# Mutating a minibinder against a trafficking protein from Chlorella

The target is Trafficking protein particle complex subunit 2-like protein, from Chlorella desiccata.

Target sequence: MMITSIAVVSPSNAPLYISIFNVPDDESLRLQALMHSSLDVLEERVAHGCRQGPNAPPDFFLGLLSISNGFKVYGAISNTKRRFLVATTDGVVREEDVKMVLAKIHTLYCDAASNPFYDPGMPLDSPQFAKEVKKVATMVQQQQPPLPQIKTAA

Starting minibinder: SSSSSSSAAAAAASILVRISLRRLRKAMKKKNPSKFISKYYFKMLIDLLEKLGQEEAAKIANKNYRKAIEAMAKGKPVDFDADEIYEEFLKNQ

Every structure and binding outcome here comes from computation, not measurement.

## Phe36Tyr

Binder Phe36, in helix 2, packs against target Pro123. What happens when its ring gains a hydroxyl?

Prediction: Binding is greatly reduced, and no reliable pose emerges. The site may lack room or a partner for the polar group.

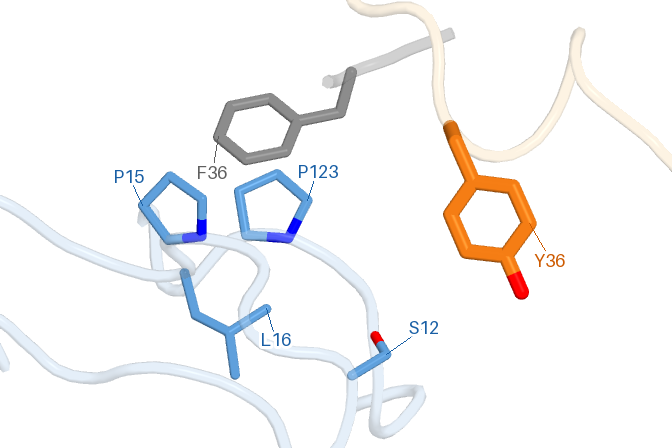
Phe36Tyr overlaid on the earlier pose near target Ser12, Pro15, Leu16 and Pro123, with the old side chain gray, the new orange and target residues blue. The close-ups each come from a single predicted structure, whose polar contacts are dashed; the discussion ignores those that don't recur across predictions.

## Ile37Pro

Binder Ile37, also in helix 2, rests on target Ala14. How does proline fare here?

Prediction: The mutation is strongly deleterious, leaving the binder's placement uncertain. Proline lacks a backbone NH and may distort the helix.

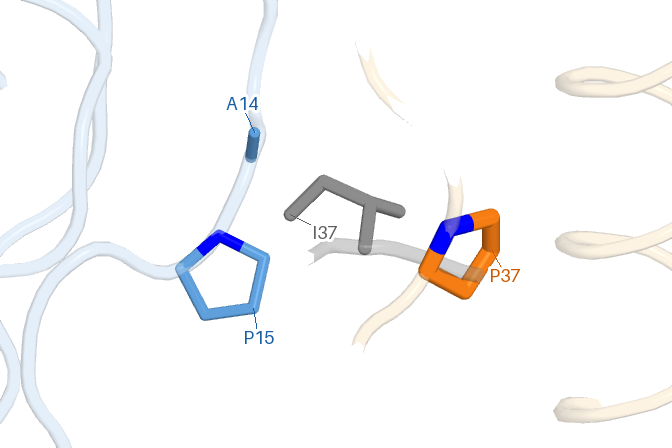
Ile37Pro overlaid on the earlier pose near target Ala14 and Pro15.

## Ser34Asp

Binder Ser34 lies in the loop before helix 2, without steady target contact. What does a negative charge do?

Prediction: The variant comes out ahead and becomes the running best. Asp34 makes no steady contact either, but binder Phe36 now touches target Ala14. Aspartate often stabilizes the start of a helix, so the benefit may be indirect.

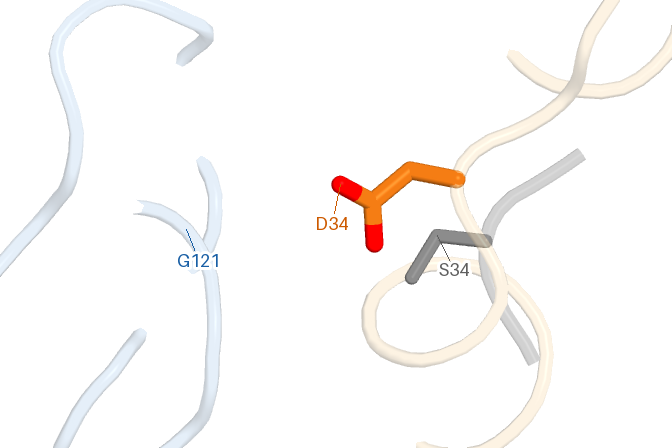
Ser34Asp with target Gly121.

## Tyr40Met

Binder Tyr40, in helix 2, packs against target Pro15 and His36 and hydrogen-bonds to the histidine. Can methionine take its place?

Prediction: The swap is very unfavorable, with no dependable pose. A flexible chain probably cannot reproduce tyrosine's flat packing surface.

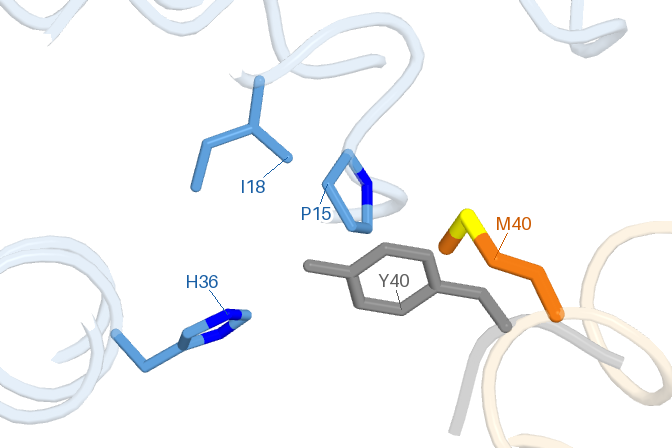
Tyr40Met overlaid on the earlier pose near target Pro15, Ile18 and His36.

## Arg22Tyr

Binder Arg22, in helix 1, forms a salt bridge with target Asp40. How does an aromatic ring compare?

Prediction: Binding falls sharply, and the complex is left unresolved. Neutral tyrosine cannot form the salt bridge, which suggests that the charge matters.

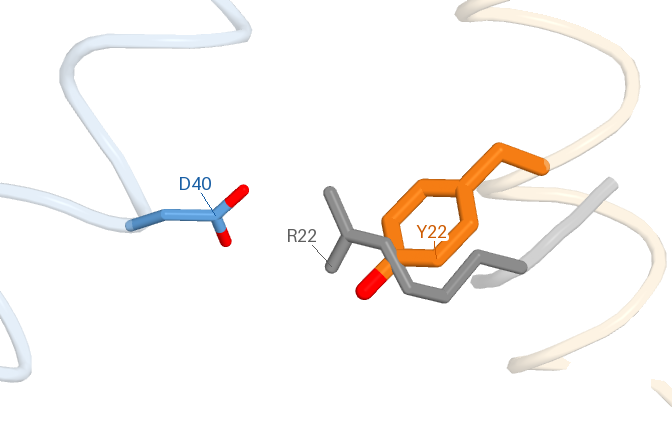
Arg22Tyr with target Asp40.

## Ala12Ile

Binder Ala12, in helix 1, sits against target Leu29 and Arg30. What comes of a larger hydrophobic side chain?

Prediction: The variant finishes far behind. Ile12 touches the same residues, but contacts shift elsewhere. Binder Arg23 trades a backbone hydrogen bond with target His36 for one with Asn13, and binder Phe36 leaves target Ala14. Binder Lys26 gains a salt bridge to target Glu43, and binder Tyr41 a hydrogen bond to target His36. The added bulk may nudge the binder into a poorer fit.

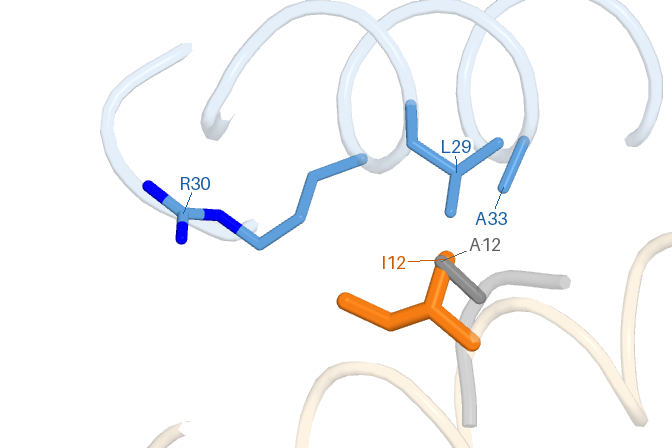
Ala12Ile with target Leu29, Arg30 and Ala33.

## Tyr40Trp

Binder Tyr40 lies against target Pro15 and His36, hydrogen-bonding to the latter. What about a larger ring?

Prediction: Binding is reduced. Trp40 keeps both packing contacts but not the hydrogen bond. It probably supplies the aromatic surface while fitting less exactly than tyrosine.

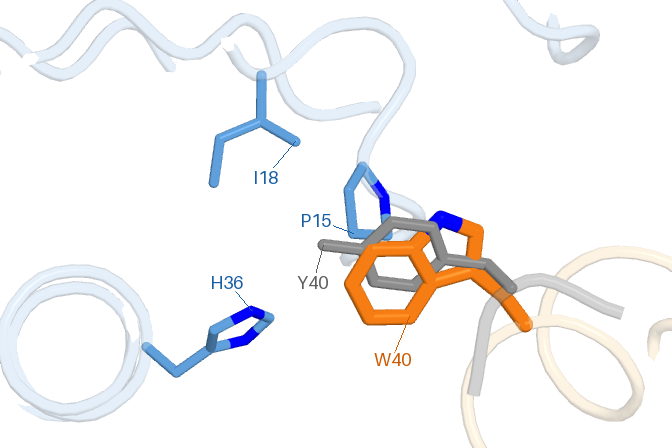
Tyr40Trp with target Pro15, Ile18 and His36.

## Leu16Trp

Binder Leu16, in helix 1, nestles among Leu29, Gln32, Ala33 and His36 on a target helix. How does tryptophan suit this spot?

Prediction: The mutation is highly deleterious and yields no trustworthy pose. The rigid double ring is probably the wrong size and shape for the space.

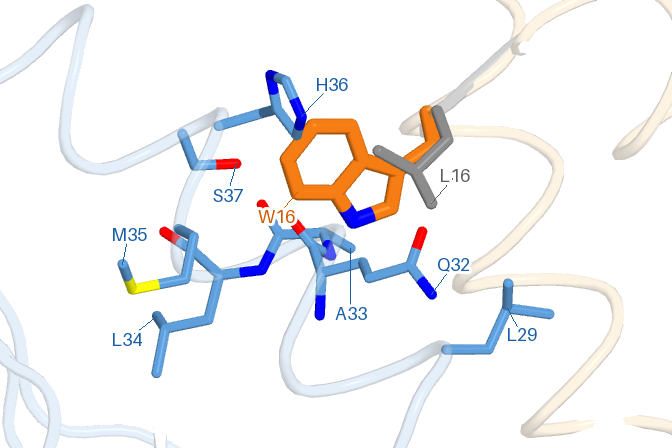
Leu16Trp overlaid on the earlier pose near target Leu29, Gln32, Ala33, His36 and their neighbors.

## Ile37Thr

Binder Ile37 contacts target Ala14. What happens with threonine, similarly branched but smaller and polar?

Prediction: Binding is improved, and this variant, which retains Asp34, becomes the running best. Thr37 touches target Ser12 as well as Ala14, and binder Asp34 also reaches that serine. The smaller side chain may let the binder settle closer to this partly polar loop.

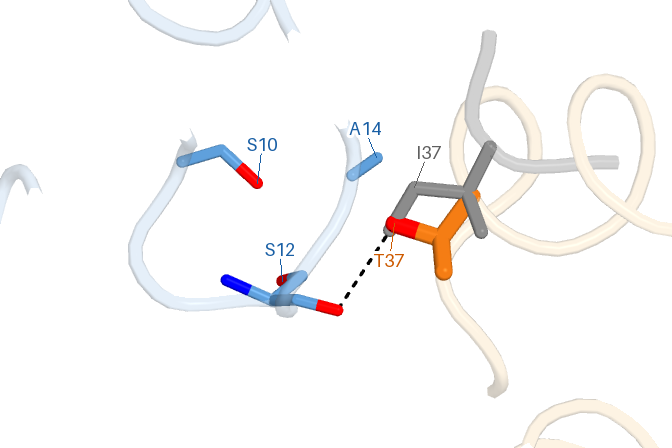
Ile37Thr with target Ser10, Ser12 and Ala14.

## Tyr41Met

In the running best, Tyr41 of helix 2 packs against target Asn13 and His36 and hydrogen-bonds to the Asn13 backbone. Can methionine substitute?

Prediction: The variant falls far behind, without a settled pose. Methionine has neither ring nor hydroxyl, and either loss could be responsible.

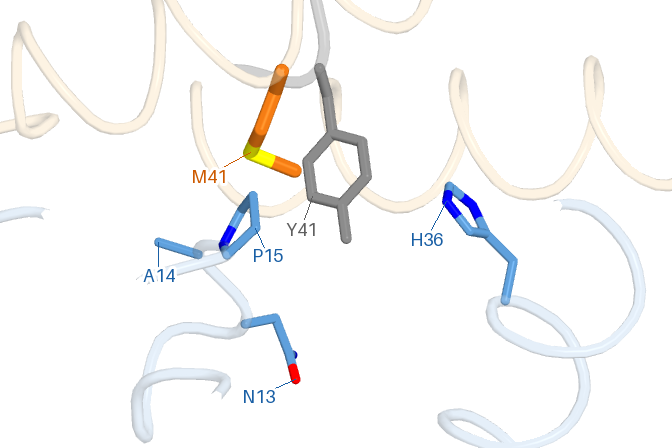
Tyr41Met with target Asn13, Ala14, Pro15 and His36.

## Asp34Leu

Binder Asp34 now touches target Ser12. How does a hydrophobic residue do in this loop?

Prediction: The change is unfavorable. Leu34 has no steady target contact. Binder Thr37 switches from packing against target Ser12 to hydrogen-bonding with it, and binder Tyr40 gains a hydrogen bond to target His36. These apparently do not make up for aspartate's contact or its possible support of helix 2.

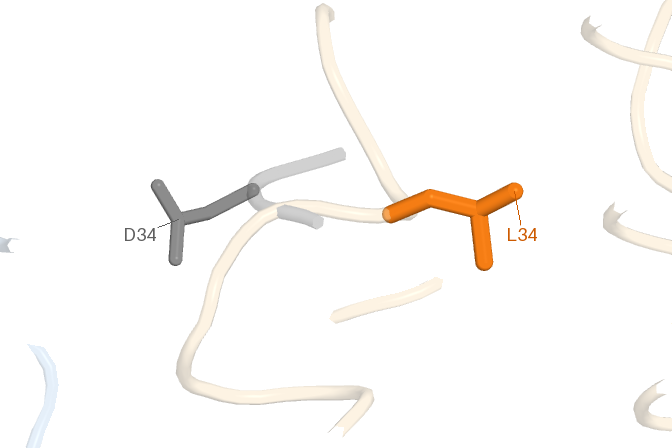
Asp34Leu, with the old binder overlaid on the new pose and no target residue near enough to draw.

## Ser5Ala

Binder Ser5, early in helix 1, only grazes target Asp26. What follows from removing its hydroxyl?

Prediction: Binding is greatly reduced. Ala5 still brushes target Asp26, while farther away binder Asp34 loses target Ser12 and binder Phe36 loses target Leu16. The local contacts do not explain so large an effect.

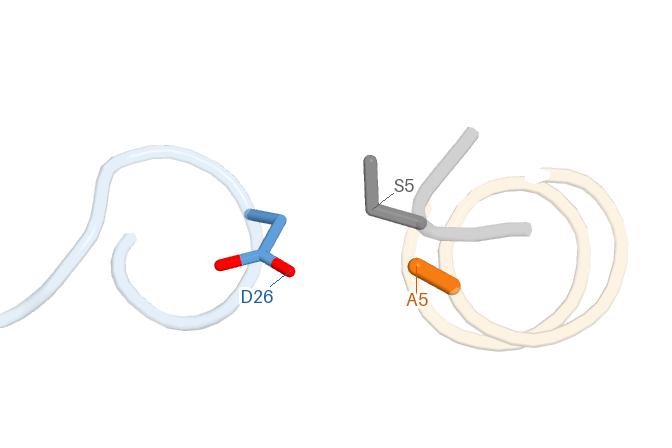
Ser5Ala with target Asp26.

## Ala13Leu

Binder Ala13, in helix 1, makes only glancing contact with target Leu29. What does a longer side chain do?

Prediction: The variant comes out behind. Leu13 packs against target Leu29, but binder Leu16 loses that same partner and binder Tyr40 loses its packing on target His36. The new contact seems to displace more useful ones.

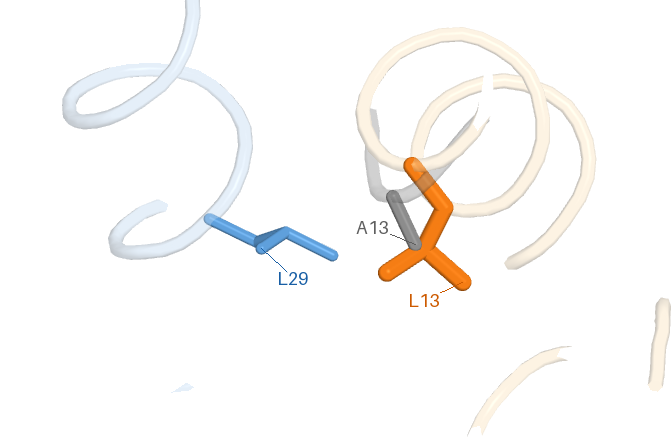
Ala13Leu with target Leu29.

## Leu16His

Binder Leu16 contacts target Leu29, Gln32, Ala33 and His36. How does a compact polar ring compare?

Prediction: The mutation is strongly unfavorable, and no convincing pose is found. Together with tryptophan, this suggests that the site prefers leucine's nonpolar, branched shape.

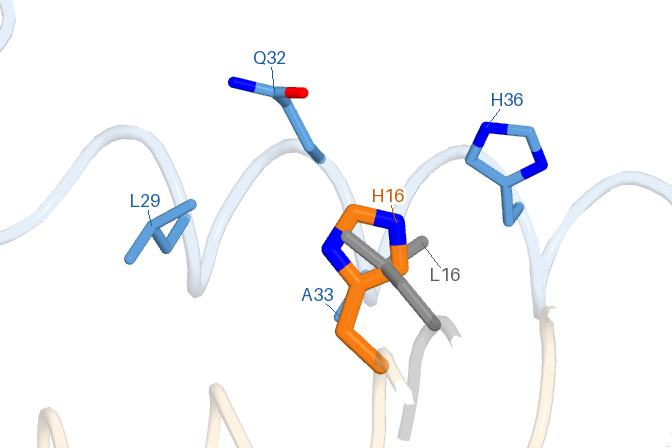
Leu16His with target Leu29, Gln32, Ala33 and His36.

## Tyr40Arg

In the running best, Tyr40 packs against target Pro15 and His36 without the earlier hydrogen bond. Can arginine fill this role?

Prediction: Binding drops steeply, and the binder's position becomes uncertain. A flexible, charged chain is probably a poor partner for these two rings.

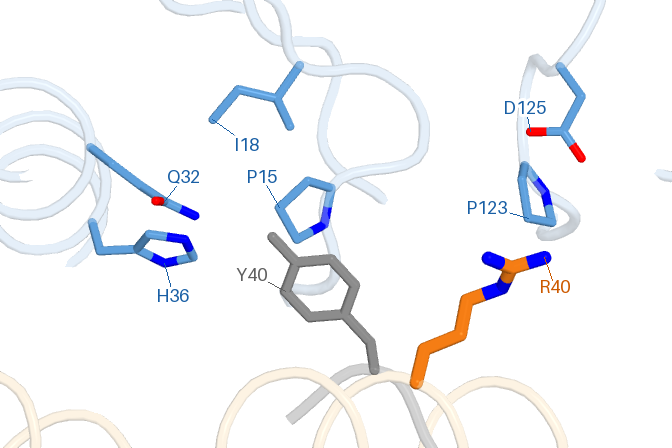
Tyr40Arg overlaid on the earlier pose near target Pro15, Ile18, Gln32, His36, Pro123 and Asp125.

## Arg23Ser

Binder Arg23, in helix 1, hydrogen-bonds to target His36, including its backbone, packs against Leu39 and forms a salt bridge with Asp40. What happens with a short polar residue?

Prediction: The change is severely deleterious, giving no reliable pose. Serine presumably lacks the reach and charge to sustain this network.

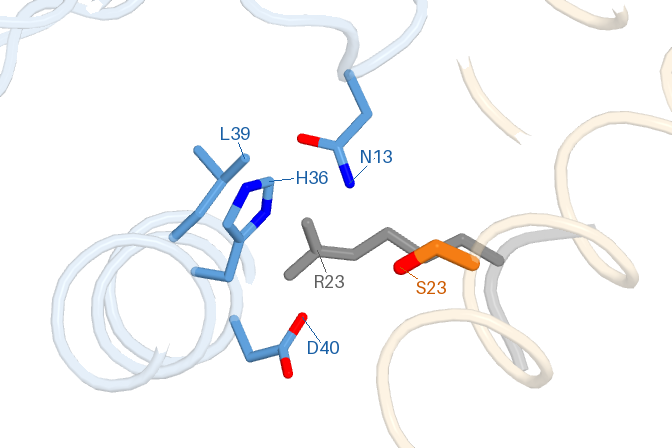
Arg23Ser overlaid on the earlier pose near target Asn13, His36, Leu39 and Asp40.

## Tyr40Gly

Binder Tyr40 rests against target Pro15 and His36. What if the side chain is removed altogether?

Prediction: The variant lands far behind, with no well-defined complex. Glycine likely leaves a gap and may also loosen helix 2.

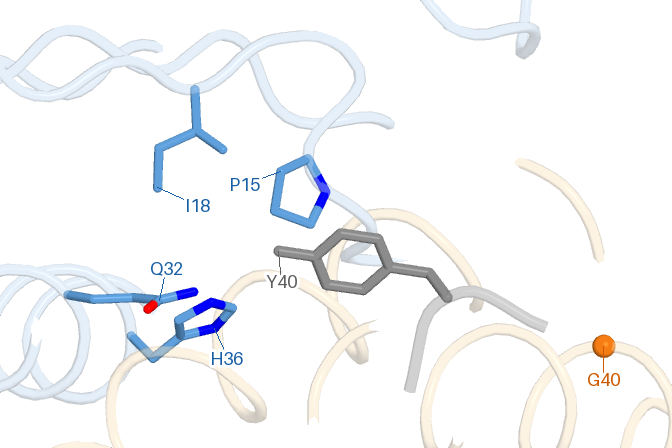
Tyr40Gly overlaid on the earlier pose near target Pro15, Ile18, Gln32 and His36.

## Arg22Lys

Binder Arg22 pairs with target Asp40. How does lysine compare?

Prediction: The mutation is about neutral, and the running best keeps arginine. Lys22 preserves the salt bridge, while binder Ser5 and Tyr40 gain hydrogen bonds to target Asp26 and His36, respectively. Set beside tyrosine, this suggests that positive charge matters more than exact shape.

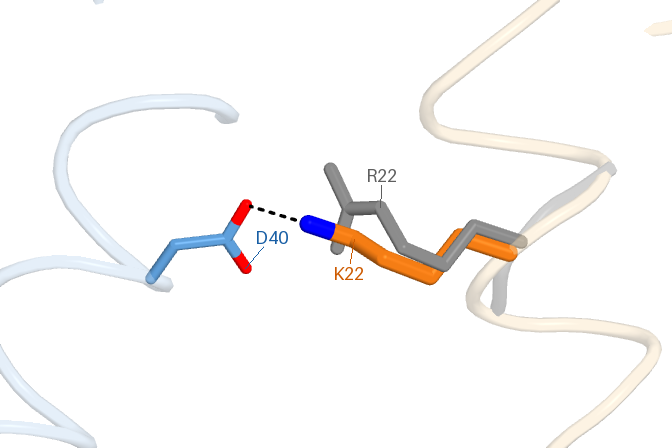
Arg22Lys with target Asp40.

## The overall best design

The best design carries Ser34Asp + Ile37Thr. It comes out far ahead of the start in the prediction, with a confidently modelled interface.

Final sequence: SSSSSSSAAAAAASILVRISLRRLRKAMKKKNPDKFTSKYYFKMLIDLLEKLGQEEAAKIANKNYRKAIEAMAKGKPVDFDADEIYEEFLKNQ

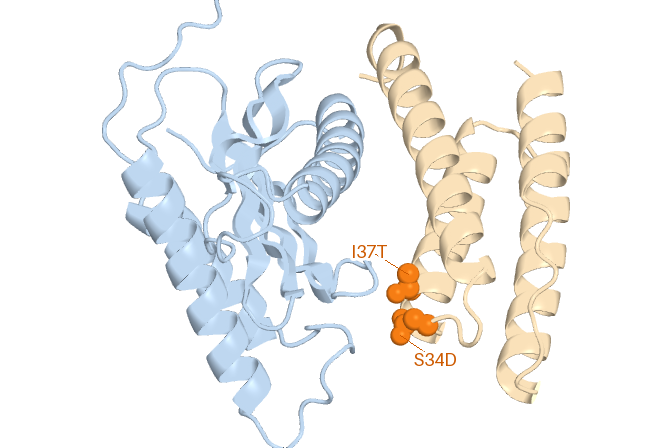
The final complex, with the target pale blue, the binder pale orange and side chains that differ from the start as orange spheres.

## What this target wants from a binder

The predictions favor a binder that surrounds target His36, as binder Leu16, Ile19, Arg23, Tyr40 and Tyr41 do. They prefer leucine at 16 and tyrosine at 40 and 41. Tryptophan is the least damaging replacement tried at 40, pointing to a need for an aromatic ring.

Opposite target Asp40, they favor positive charge: arginine at binder position 23, and arginine or lysine at 22. Binder Lys26 adds a modelled salt bridge to target Glu43, though neither it nor Ile19 is tested by mutation.

Near the target loop holding Ser12 and Ala14, they favor small polar residues, binder Asp34 and Thr37, with Phe36 supplying nonpolar packing against target Ala14, Leu16 and Pro123. Binder positions 12 and 13, beside target Leu29, do better staying small, and Ser5 is worth keeping for reasons that remain unclear.

The predictions disfavor rings at binder position 16, a neutral residue at 22, a short one at 23, leucine at 34, tyrosine at 36, proline at 37 and non-aromatic residues at 40 or 41. They also show that a new contact need not help when it disturbs those already in place.